An antibody against this site on the SpoVG family protein from Melioribacter roseus has to solve a mixed chemical problem. It must fit a lysine-rich helix, a loop of asparagines and small residues, and a neighboring strand, repaying the water stripped from each polar group it covers. The structures here are models, so every effect on binding is a prediction rather than a measurement.

Target sequence: MKILRMSKVQSGGKTVAFFDIQTDDGIVIKGFRLVNGANGLFLSAPNEKGKDGKFYETVILPKEMKKELEKKAVDEYNR

Starting Fv: VH: QVQLVQSGAEVKKPGASVKVSCKASGYSSTRAYYHWVRQAPGQGLEWIGKIFVYNDETHFNQKFEDRATLTVDRSTSTVYMELSSLRSEDTAVYYCAKIISAQLVYWGQGTTVTVSS VL: DIQMTQSPSSLSASVGDRVTITCRTSGNIYGNLAWYQQKPGKAPKLLIYNADDLQDAVPSRFSGSGSGTDYTLTISSLQPEDFATYYCQHVSDYGSTFGGGTKVEIK

Backbone model:
């Protein structure tokens, strides 16, 4: 799994970057974000707003894959 | 890999000030928090405050608000914690911690500050 | 301000025992909780982040669980190197709080 392209955001908002990924078998998934929270940067998977006004992930990563991707995204952001 | 190296041990008299440094090596981050935590002998961990590298925004434990100051020197990747009006109960090991994410947390080795008459 | 009550304050256990440490918060912290291990003369070591995520290189006998105001650290089979003091921590936008600690001693 690798990060294809990261677009950094220079505003003072919570979202600090957008990025896309490519899986080991070649699937490209767009619309990941890196977000600044109370405990530093965290990964936000692609999501959509539901009819109830809440946001739901449209891409659901296995827990260990999400941890690995988040670490890679934070490393890429700080390069 | 990030390493944090803190300044050496300090012996101070009551009423004095102490300034502890925390130097980071490794990649530079524009979005990191530095936390300061102390531990008196035989006691638990006590949070002092934090500073956000991006904009120097600080927050303190109310207990320390009047006496603690946090600063960042970005050119040397060094954070400073100054505690004024020292008392004997300020005798503790003082730690810095760099927070890049919930997982990427790095601690300094600690700095012993002894306050005695 | 979030208050954190950690229990027990100390416990005695034997190698191989299952150990459970709890952290109770005065308000919902939404899983924003870390568990640390500390040995004498050393900086705290992160074991668990986000309530239940195991840090790299930490043995799988450590696990975290809980939600809302109630959180638990479990050591499934205590090892000699696990005799230490354990702390929970919450971090918010405005500050942080540590639990009072739990000293795990040899029985």
């Amino acid at each position: 799994m690798k990060i294809l392209r990261m677009s950094k955001v220079q505003s003072g908002g919570k979202t600090v970057a957008f990025f896309d990924i490519q899986t080991d078998d070649g699937i490209v998934i767009k619309g990941f974000r890196l977000v600044n929270g109370a405990n530093g940067l965290f990964l936000s998977a692609p999501n959509e707003k539901g009819k109830d006004g809440k946001f739901y992930e449209t891409v659901i990563l296995p827990k260990e894959m999400k941890k690995e991707l988040e670490k890679k995204a934070v490393d890429e952001y700080n390069r | 890999q990030v390493q944090l190296v803190q300044s050496g041990a300090e012996v101070k008299k009551p009423g004095a000030s102490v300034k502890v440094s925390c130097k980071a090596s490794g990649y530079s981050s524009t979005r990191a928090y530095y936390h300061w935590v102390r531990q008196a002998p035989g006691q638990g961990l006590e949070w002092i405050g934090k500073i956000f590298v991006y904009n120097d925004e600080t927050h303190f434990n109310q207990k320390f608000e009047d006496r603690a100051t946090l600063t960042v020197d970005r050119s040397t990747s060094t954070v400073y914690m100054e505690l004024s009006s020292l008392r004997s109960e300020d005798t503790a090991v003082y730690y810095c911690a760099k927070i890049i994410s919930a997982q990427l947390v790095y601690w300094g080795q600690g700095t012993t500050v002894t306050v005695s008459s | 301000d979030i208050q954190m009550t950690q229990s027990p304050s100390s416990l005695s256990a034997s190698v191989g025992d299952r150990v459970t440490i709890t952290c109770r918060t005065s308000g919902n912290i939404y899983g924003n909780l870390a568990w640390y291990q500390q040995k004498p003369g050393k900086a705290p070591k992160l074991l668990i982040y986000n309530a239940d995520d195991l840090q790299d290189a930490v043995p799988s006998r450590f696990s975290g669980s809980g939600s809302g105001t109630d959180y638990t650290l479990t050591i499934s089979s205590l090892q000699p190197e696990d005799f230490a003091t354990y702390y929970c921590q919450h971090v918010s936008d405005y500050g942080s709080t540590f639990g009072g600690g739990t000293k795990v001693e040899i029985k």

Binder residues carry H: for the heavy chain or L: for the light chain, and target residues have no prefix. Numbering runs sequentially along each chain. Each mutant is built on and compared with the parent, the best design so far.

The first mutant combines H:S101L and L:D56W. H:S101, in CDR-H3, grazes N39, G40, L41 and V74, while L:D56, in CDR-L2, forms a salt bridge with K71. Predicted affinity falls sharply. The model finds no reliable docking arrangement, so new contacts cannot be read. Leucine may crowd the serine's space and tryptophan removes a charge, but their effects cannot be separated.

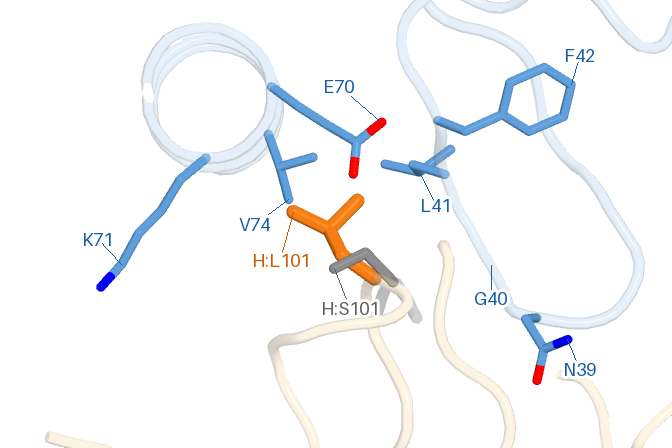
H:S101L laid onto the parent's pose near N39, G40, L41 and V74, with the old side chain gray, the new one orange and target residues blue. Each close-up shows one of several predicted models, with close polar atoms joined by dashes; the text counts only contacts that most of the models share.

H:S28K and H:Y33G both alter CDR-H1. The serine only brushes N78, whereas the tyrosine hydrogen-bonds to N36 and the G37 backbone and lies against G40. The calculation disfavors this pair. H:K28 remains marginal, H:G33 keeps no steady contact, and L:V91 loses touch with A38. Removing the ring plausibly leaves the target loop less supported, although the lysine may contribute.

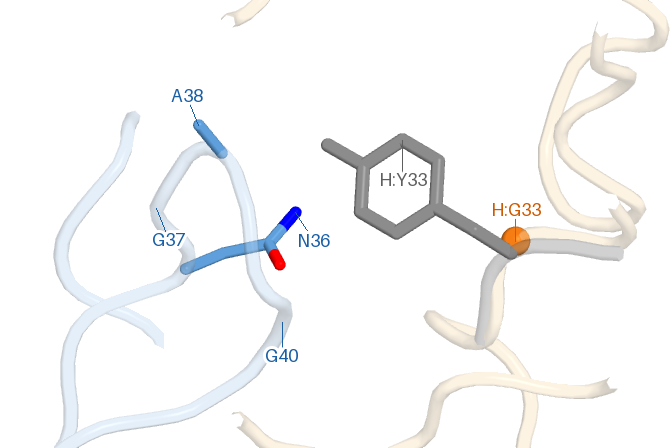
H:Y33G beside N36, G37, A38 and G40.

Next come H:Y54R in CDR-H2 and H:Q103P in CDR-H3. The tyrosine skims Q10 and S11, and the glutamine skims K67 and K71. The mutant is strongly disfavored by the calculation, and its placement on the target is uncertain. Such light contacts explain little; proline may distort CDR-H3, or added positive charge may suit this basic surface poorly.

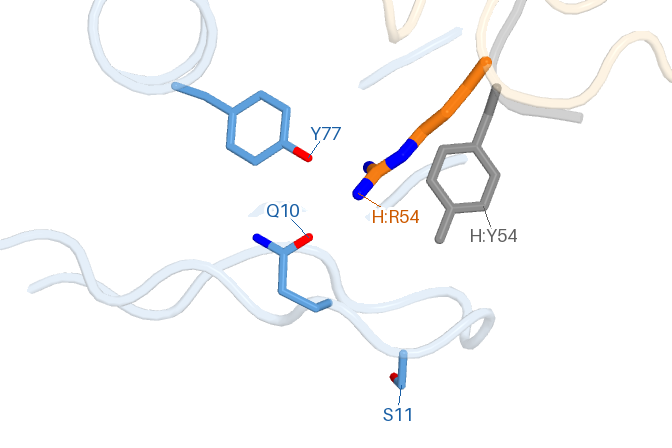
H:Y54R laid onto the parent's pose near Q10, S11 and Y77.

H:T30E changes a CDR-H1 residue that hardly reaches Y77, and H:I99V shortens a CDR-H3 side chain resting on N39. Predicted affinity rises, and the parent takes both mutations. H:E30 packs against Y77 and hydrogen-bonds to it, H:V99 retains N39, and H:R31 gains contact with L41. Glutamate's longer reach is a likely reason, though valine may share the credit.

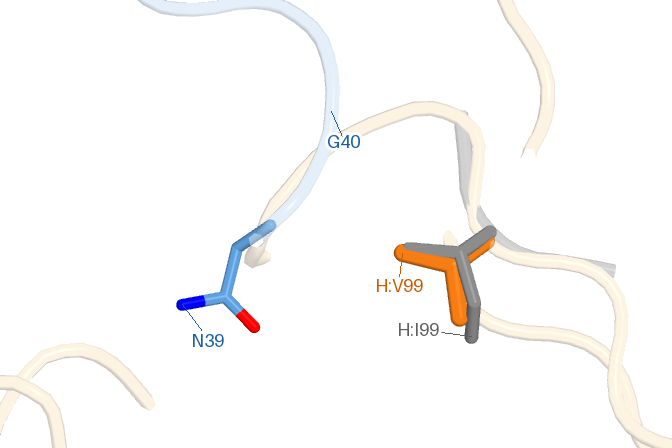
H:I99V next to N39 and G40.

H:L104Q and L:V91T make two hydrophobic residues polar. The CDR-H3 leucine sits against V74, and the CDR-L3 valine against A38 and N39. The calculation favors the combination, which becomes the parent. H:Q104 hydrogen-bonds to D75 and L:T91 preserves the valine's contacts, while the L:D56 bridge to K71 disappears. An amide may suit this partly polar stretch of helix, and that bridge appears dispensable, but neither mutation is isolated.

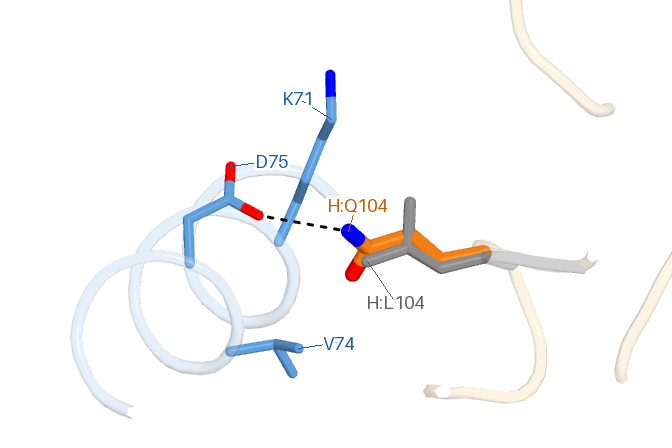
H:L104Q near K71, V74 and D75.

H:R31Y is paired with H:A102Q. The CDR-H1 arginine packs against V16, L41 and Y77, and the CDR-H3 alanine makes a backbone-to-backbone hydrogen bond with N39. Predicted affinity drops steeply. Yet H:Y31 adds N36 to the arginine's contacts, and H:Q102 keeps N39, bonds to the L41 backbone and E70, and touches F42. H:S101 and H:Q103 also gain contacts. This fuller interface does not explain the loss, a reminder that more contact need not mean a better fit.

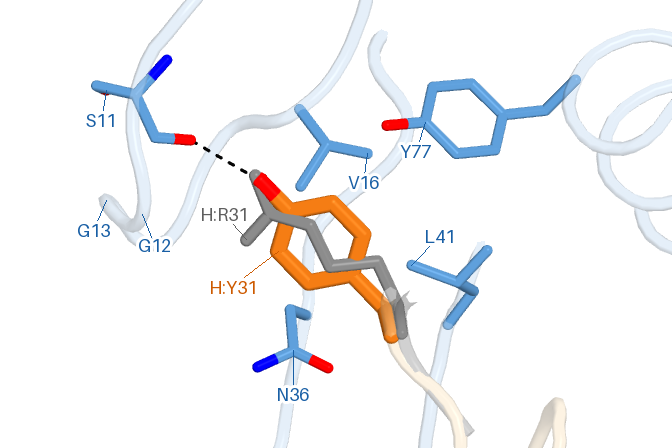
H:R31Y among S11, V16, N36, L41 and Y77.

L:D53Q and L:D93M each remove a carboxylate. L:D53, in CDR-L2, pairs with K63 and leans on K67; L:D93, in CDR-L3, pairs with K14 in the parent. This mutant is heavily disfavored by the calculation. The antibody shifts position, L:Q53 has no stable partner, L:M93 meets R33, and L:D52 loses its hold on K63. The acids probably help orient the light chain, though their separate shares are unclear.

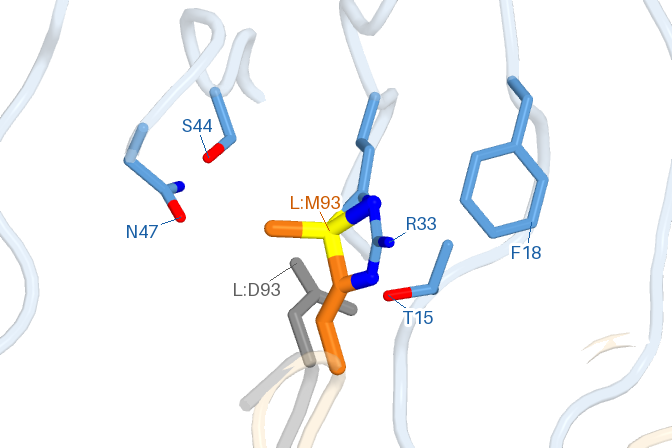
L:D93M near T15, F18, R33, S44 and N47, with the parent laid onto the mutant's pose.

L:N32D changes a CDR-L1 residue that hydrogen-bonds to N39. Predicted affinity rises, and the aspartate is carried into the parent. The same hydrogen bond persists, so the contacts alone do not explain the gain. A carboxylate may accept it more strongly, or the extra negative charge may complement the target's lysines.

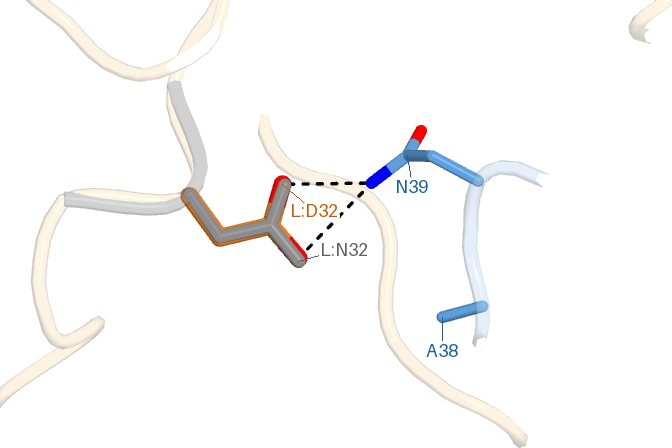
L:N32D beside A38 and N39.

H:S29L replaces a CDR-H1 serine hydrogen-bonded to N78, and H:F52P replaces a CDR-H2 ring lying against N36. A large fall in predicted affinity follows. H:L29 merely packs against N78, H:P52 has no lasting contact, and H:E30 loses its hydrogen bond to Y77, although H:Y54 gains one to N36. Disrupted polar contacts at the helix end and backbone strain from proline are both plausible causes.

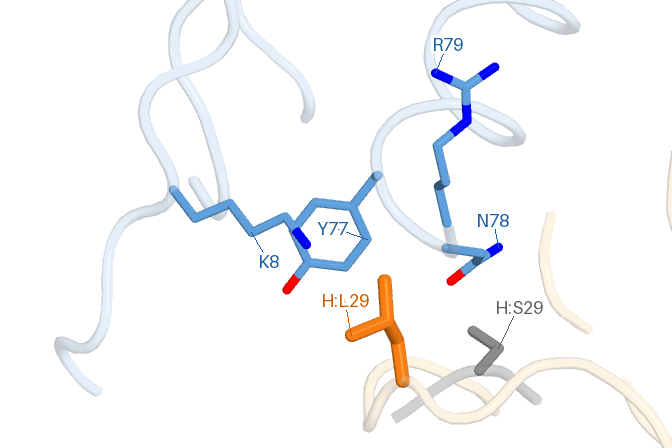
H:S29L near K8, Y77, N78 and R79.

H:F52Q changes that same ring against N36, this time alone. Predicted affinity is essentially unchanged, and the parent keeps phenylalanine. Glutamine only grazes N36, suggesting that the ring's packing matters little. The preceding loss therefore more likely reflects proline itself or H:S29L.

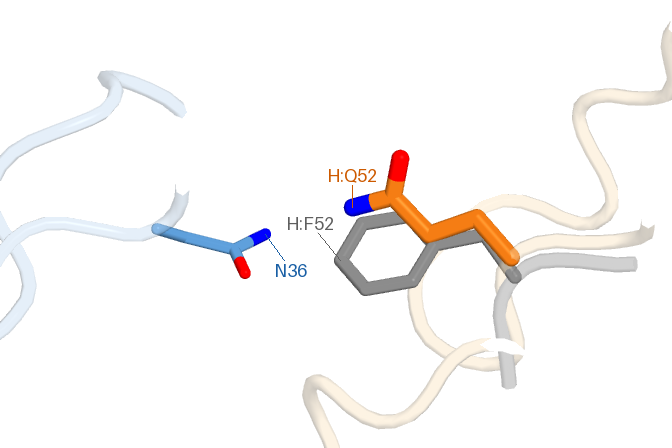
H:F52Q next to N36.

L:S92Y and L:D93P alter adjacent CDR-L3 residues, one lightly touching A38 and the other salt-bridged to K14. The calculation strongly disfavors them. No dependable pose emerges, leaving added bulk, a constrained backbone and lost charge as possible causes.

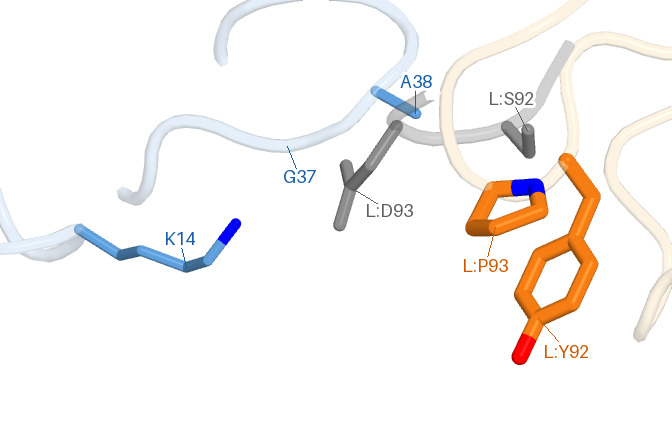
L:S92Y and L:D93P laid onto the parent's pose near K14, G37 and A38.

L:D93Y, by itself, replaces the aspartate paired with K14. Predicted affinity falls. Tyrosine makes only glancing contact with A38, and the salt bridge is gone. Methionine, proline and tyrosine all lack the charge and all occur in disfavored mutants, which supports a role for the acid.

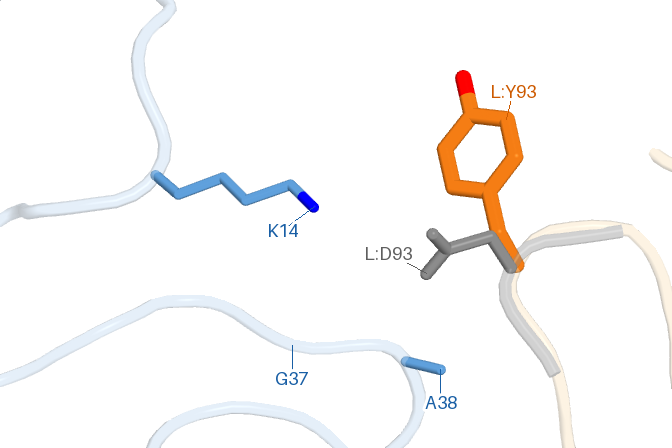
L:D93Y near K14, G37 and A38.

H:Y33F removes just the hydroxyl from the tyrosine that bonds to N36 and G37 and covers G40. The calculation shows little preference, so tyrosine stays. Phenylalanine keeps the G40 packing without the hydrogen bonds. Together with the glycine mutant, this suggests that the ring matters more than its hydroxyl, whose bonds may only repay its desolvation.

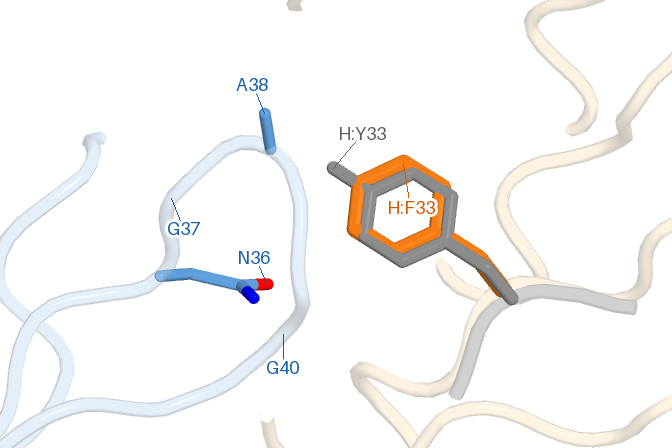
H:Y33F beside N36, G37, A38 and G40.

H:S29R is combined with L:D52E. The serine hydrogen-bonds to N78, and the CDR-L2 aspartate holds K63 through a salt bridge and a backbone hydrogen bond. Predicted affinity falls markedly. H:R29 lies near the like-charged K8, and L:E52 retains only the salt bridge. H:Y27 loses its hydrogen bond to D75, and H:E30 loses Y77. Both leucine and arginine at H:29 accompany a disturbed Y77 contact, hinting at a need for small size, though neither is tested alone.

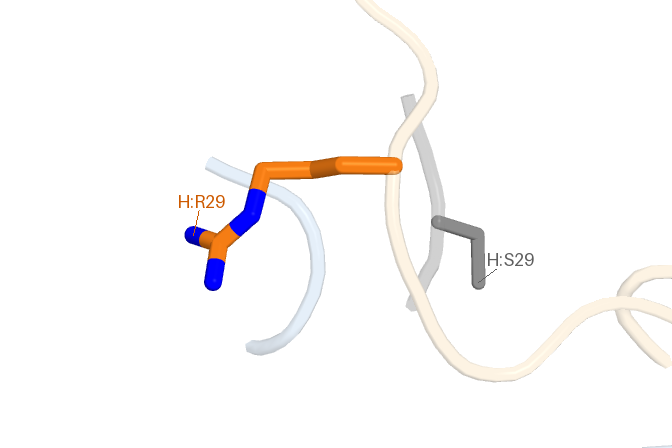
H:S29R with the parent laid onto the mutant's pose and no target residue close enough to draw.

L:D53K reverses the charge facing K63 and K67, while L:S92A trims the serine that brushes A38. The pair is strongly disfavored by the calculation, with no convincing placement on the target. Repulsion among lysines is a reasonable inference, and the earlier glutamine mutant also lacks this acid. An effect of alanine cannot be excluded.

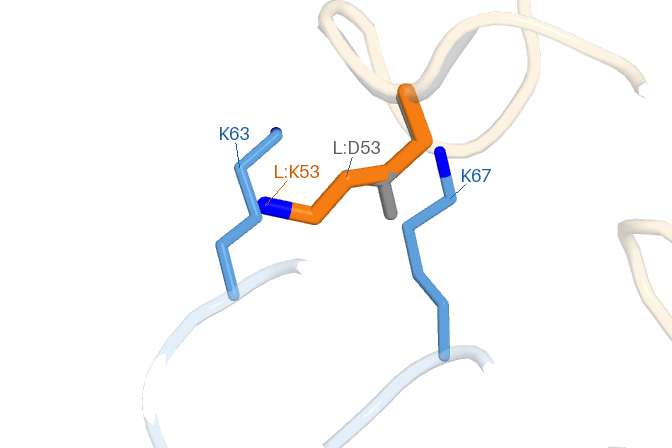
L:D53K laid onto the parent's pose near K63 and K67.

H:E30S and H:I100S shrink two side chains. The glutamate packs and hydrogen-bonds with Y77, and the CDR-H3 isoleucine pairs its backbone with that of L41. Predicted affinity declines sharply. H:S100 keeps the backbone bond, but H:S30 has no steady partner, H:R31 loses L41, and L:T91 loses A38. Serine, like the original threonine, seems too short to engage Y77, and isoleucine's bulk may also support the loop.

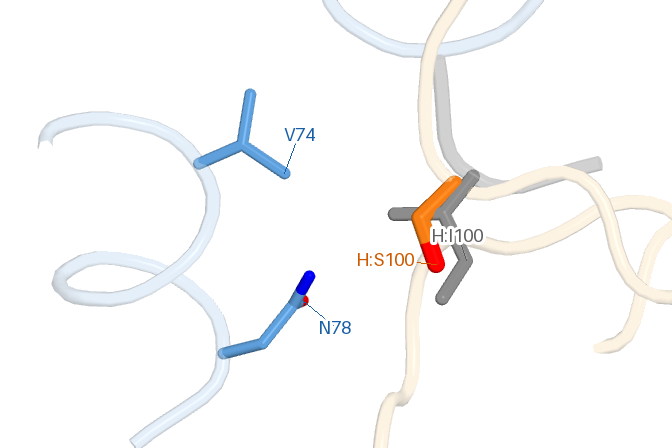
H:I100S near V74 and N78.

The best design overall is the parent established by L:N32D, which also carries H:T30E, H:I99V, H:L104Q and L:V91T. The calculation favors it by a wide margin over the start, and its interface is modeled with confidence.

Final Fv: VH: QVQLVQSGAEVKKPGASVKVSCKASGYSSERAYYHWVRQAPGQGLEWIGKIFVYNDETHFNQKFEDRATLTVDRSTSTVYMELSSLRSEDTAVYYCAKVISAQQVYWGQGTTVTVSS VL: DIQMTQSPSSLSASVGDRVTITCRTSGNIYGDLAWYQQKPGKAPKLLIYNADDLQDAVPSRFSGSGSGTDYTLTISSLQPEDFATYYCQHTSDYGSTFGGGTKVEIK

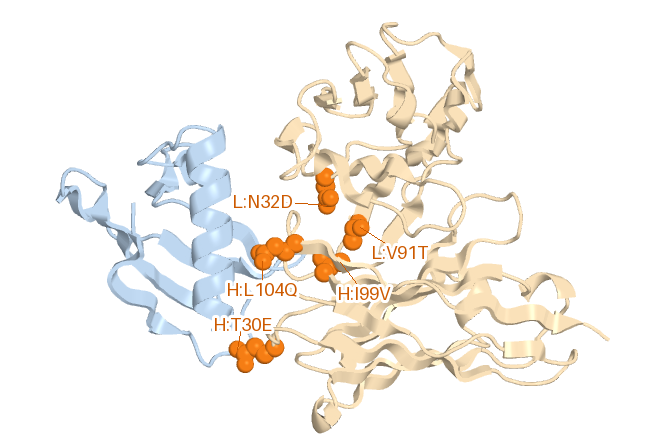
The final complex, with the target pale blue, the binder pale orange and side chains that differ from the start shown as orange spheres.

The predictions favor a binder that meets this target's lysines with acids, at L:D93 for K14 and at L:D52 and L:D53 for K63, and offers N39 a carboxylate at L:D32. At the helix end, the favored arrangement has small, polar H:S29 at N78, the longer H:E30 at Y77 and the H:Q104 amide at D75, although these are only tested in pairs. In the center, the models retain H:R31 against V16, L41 and Y77, an aromatic ring at H:33 over G40, and CDR-H3 backbone bonds to N39 and L41. The H:33 hydroxyl and H:52 ring appear optional. The predictions argue against removing the acids facing K14 and K63 or adding positive charge near lysines. More tentatively, they disfavor prolines in the binding loops and larger side chains at H:29, H:101 and H:102.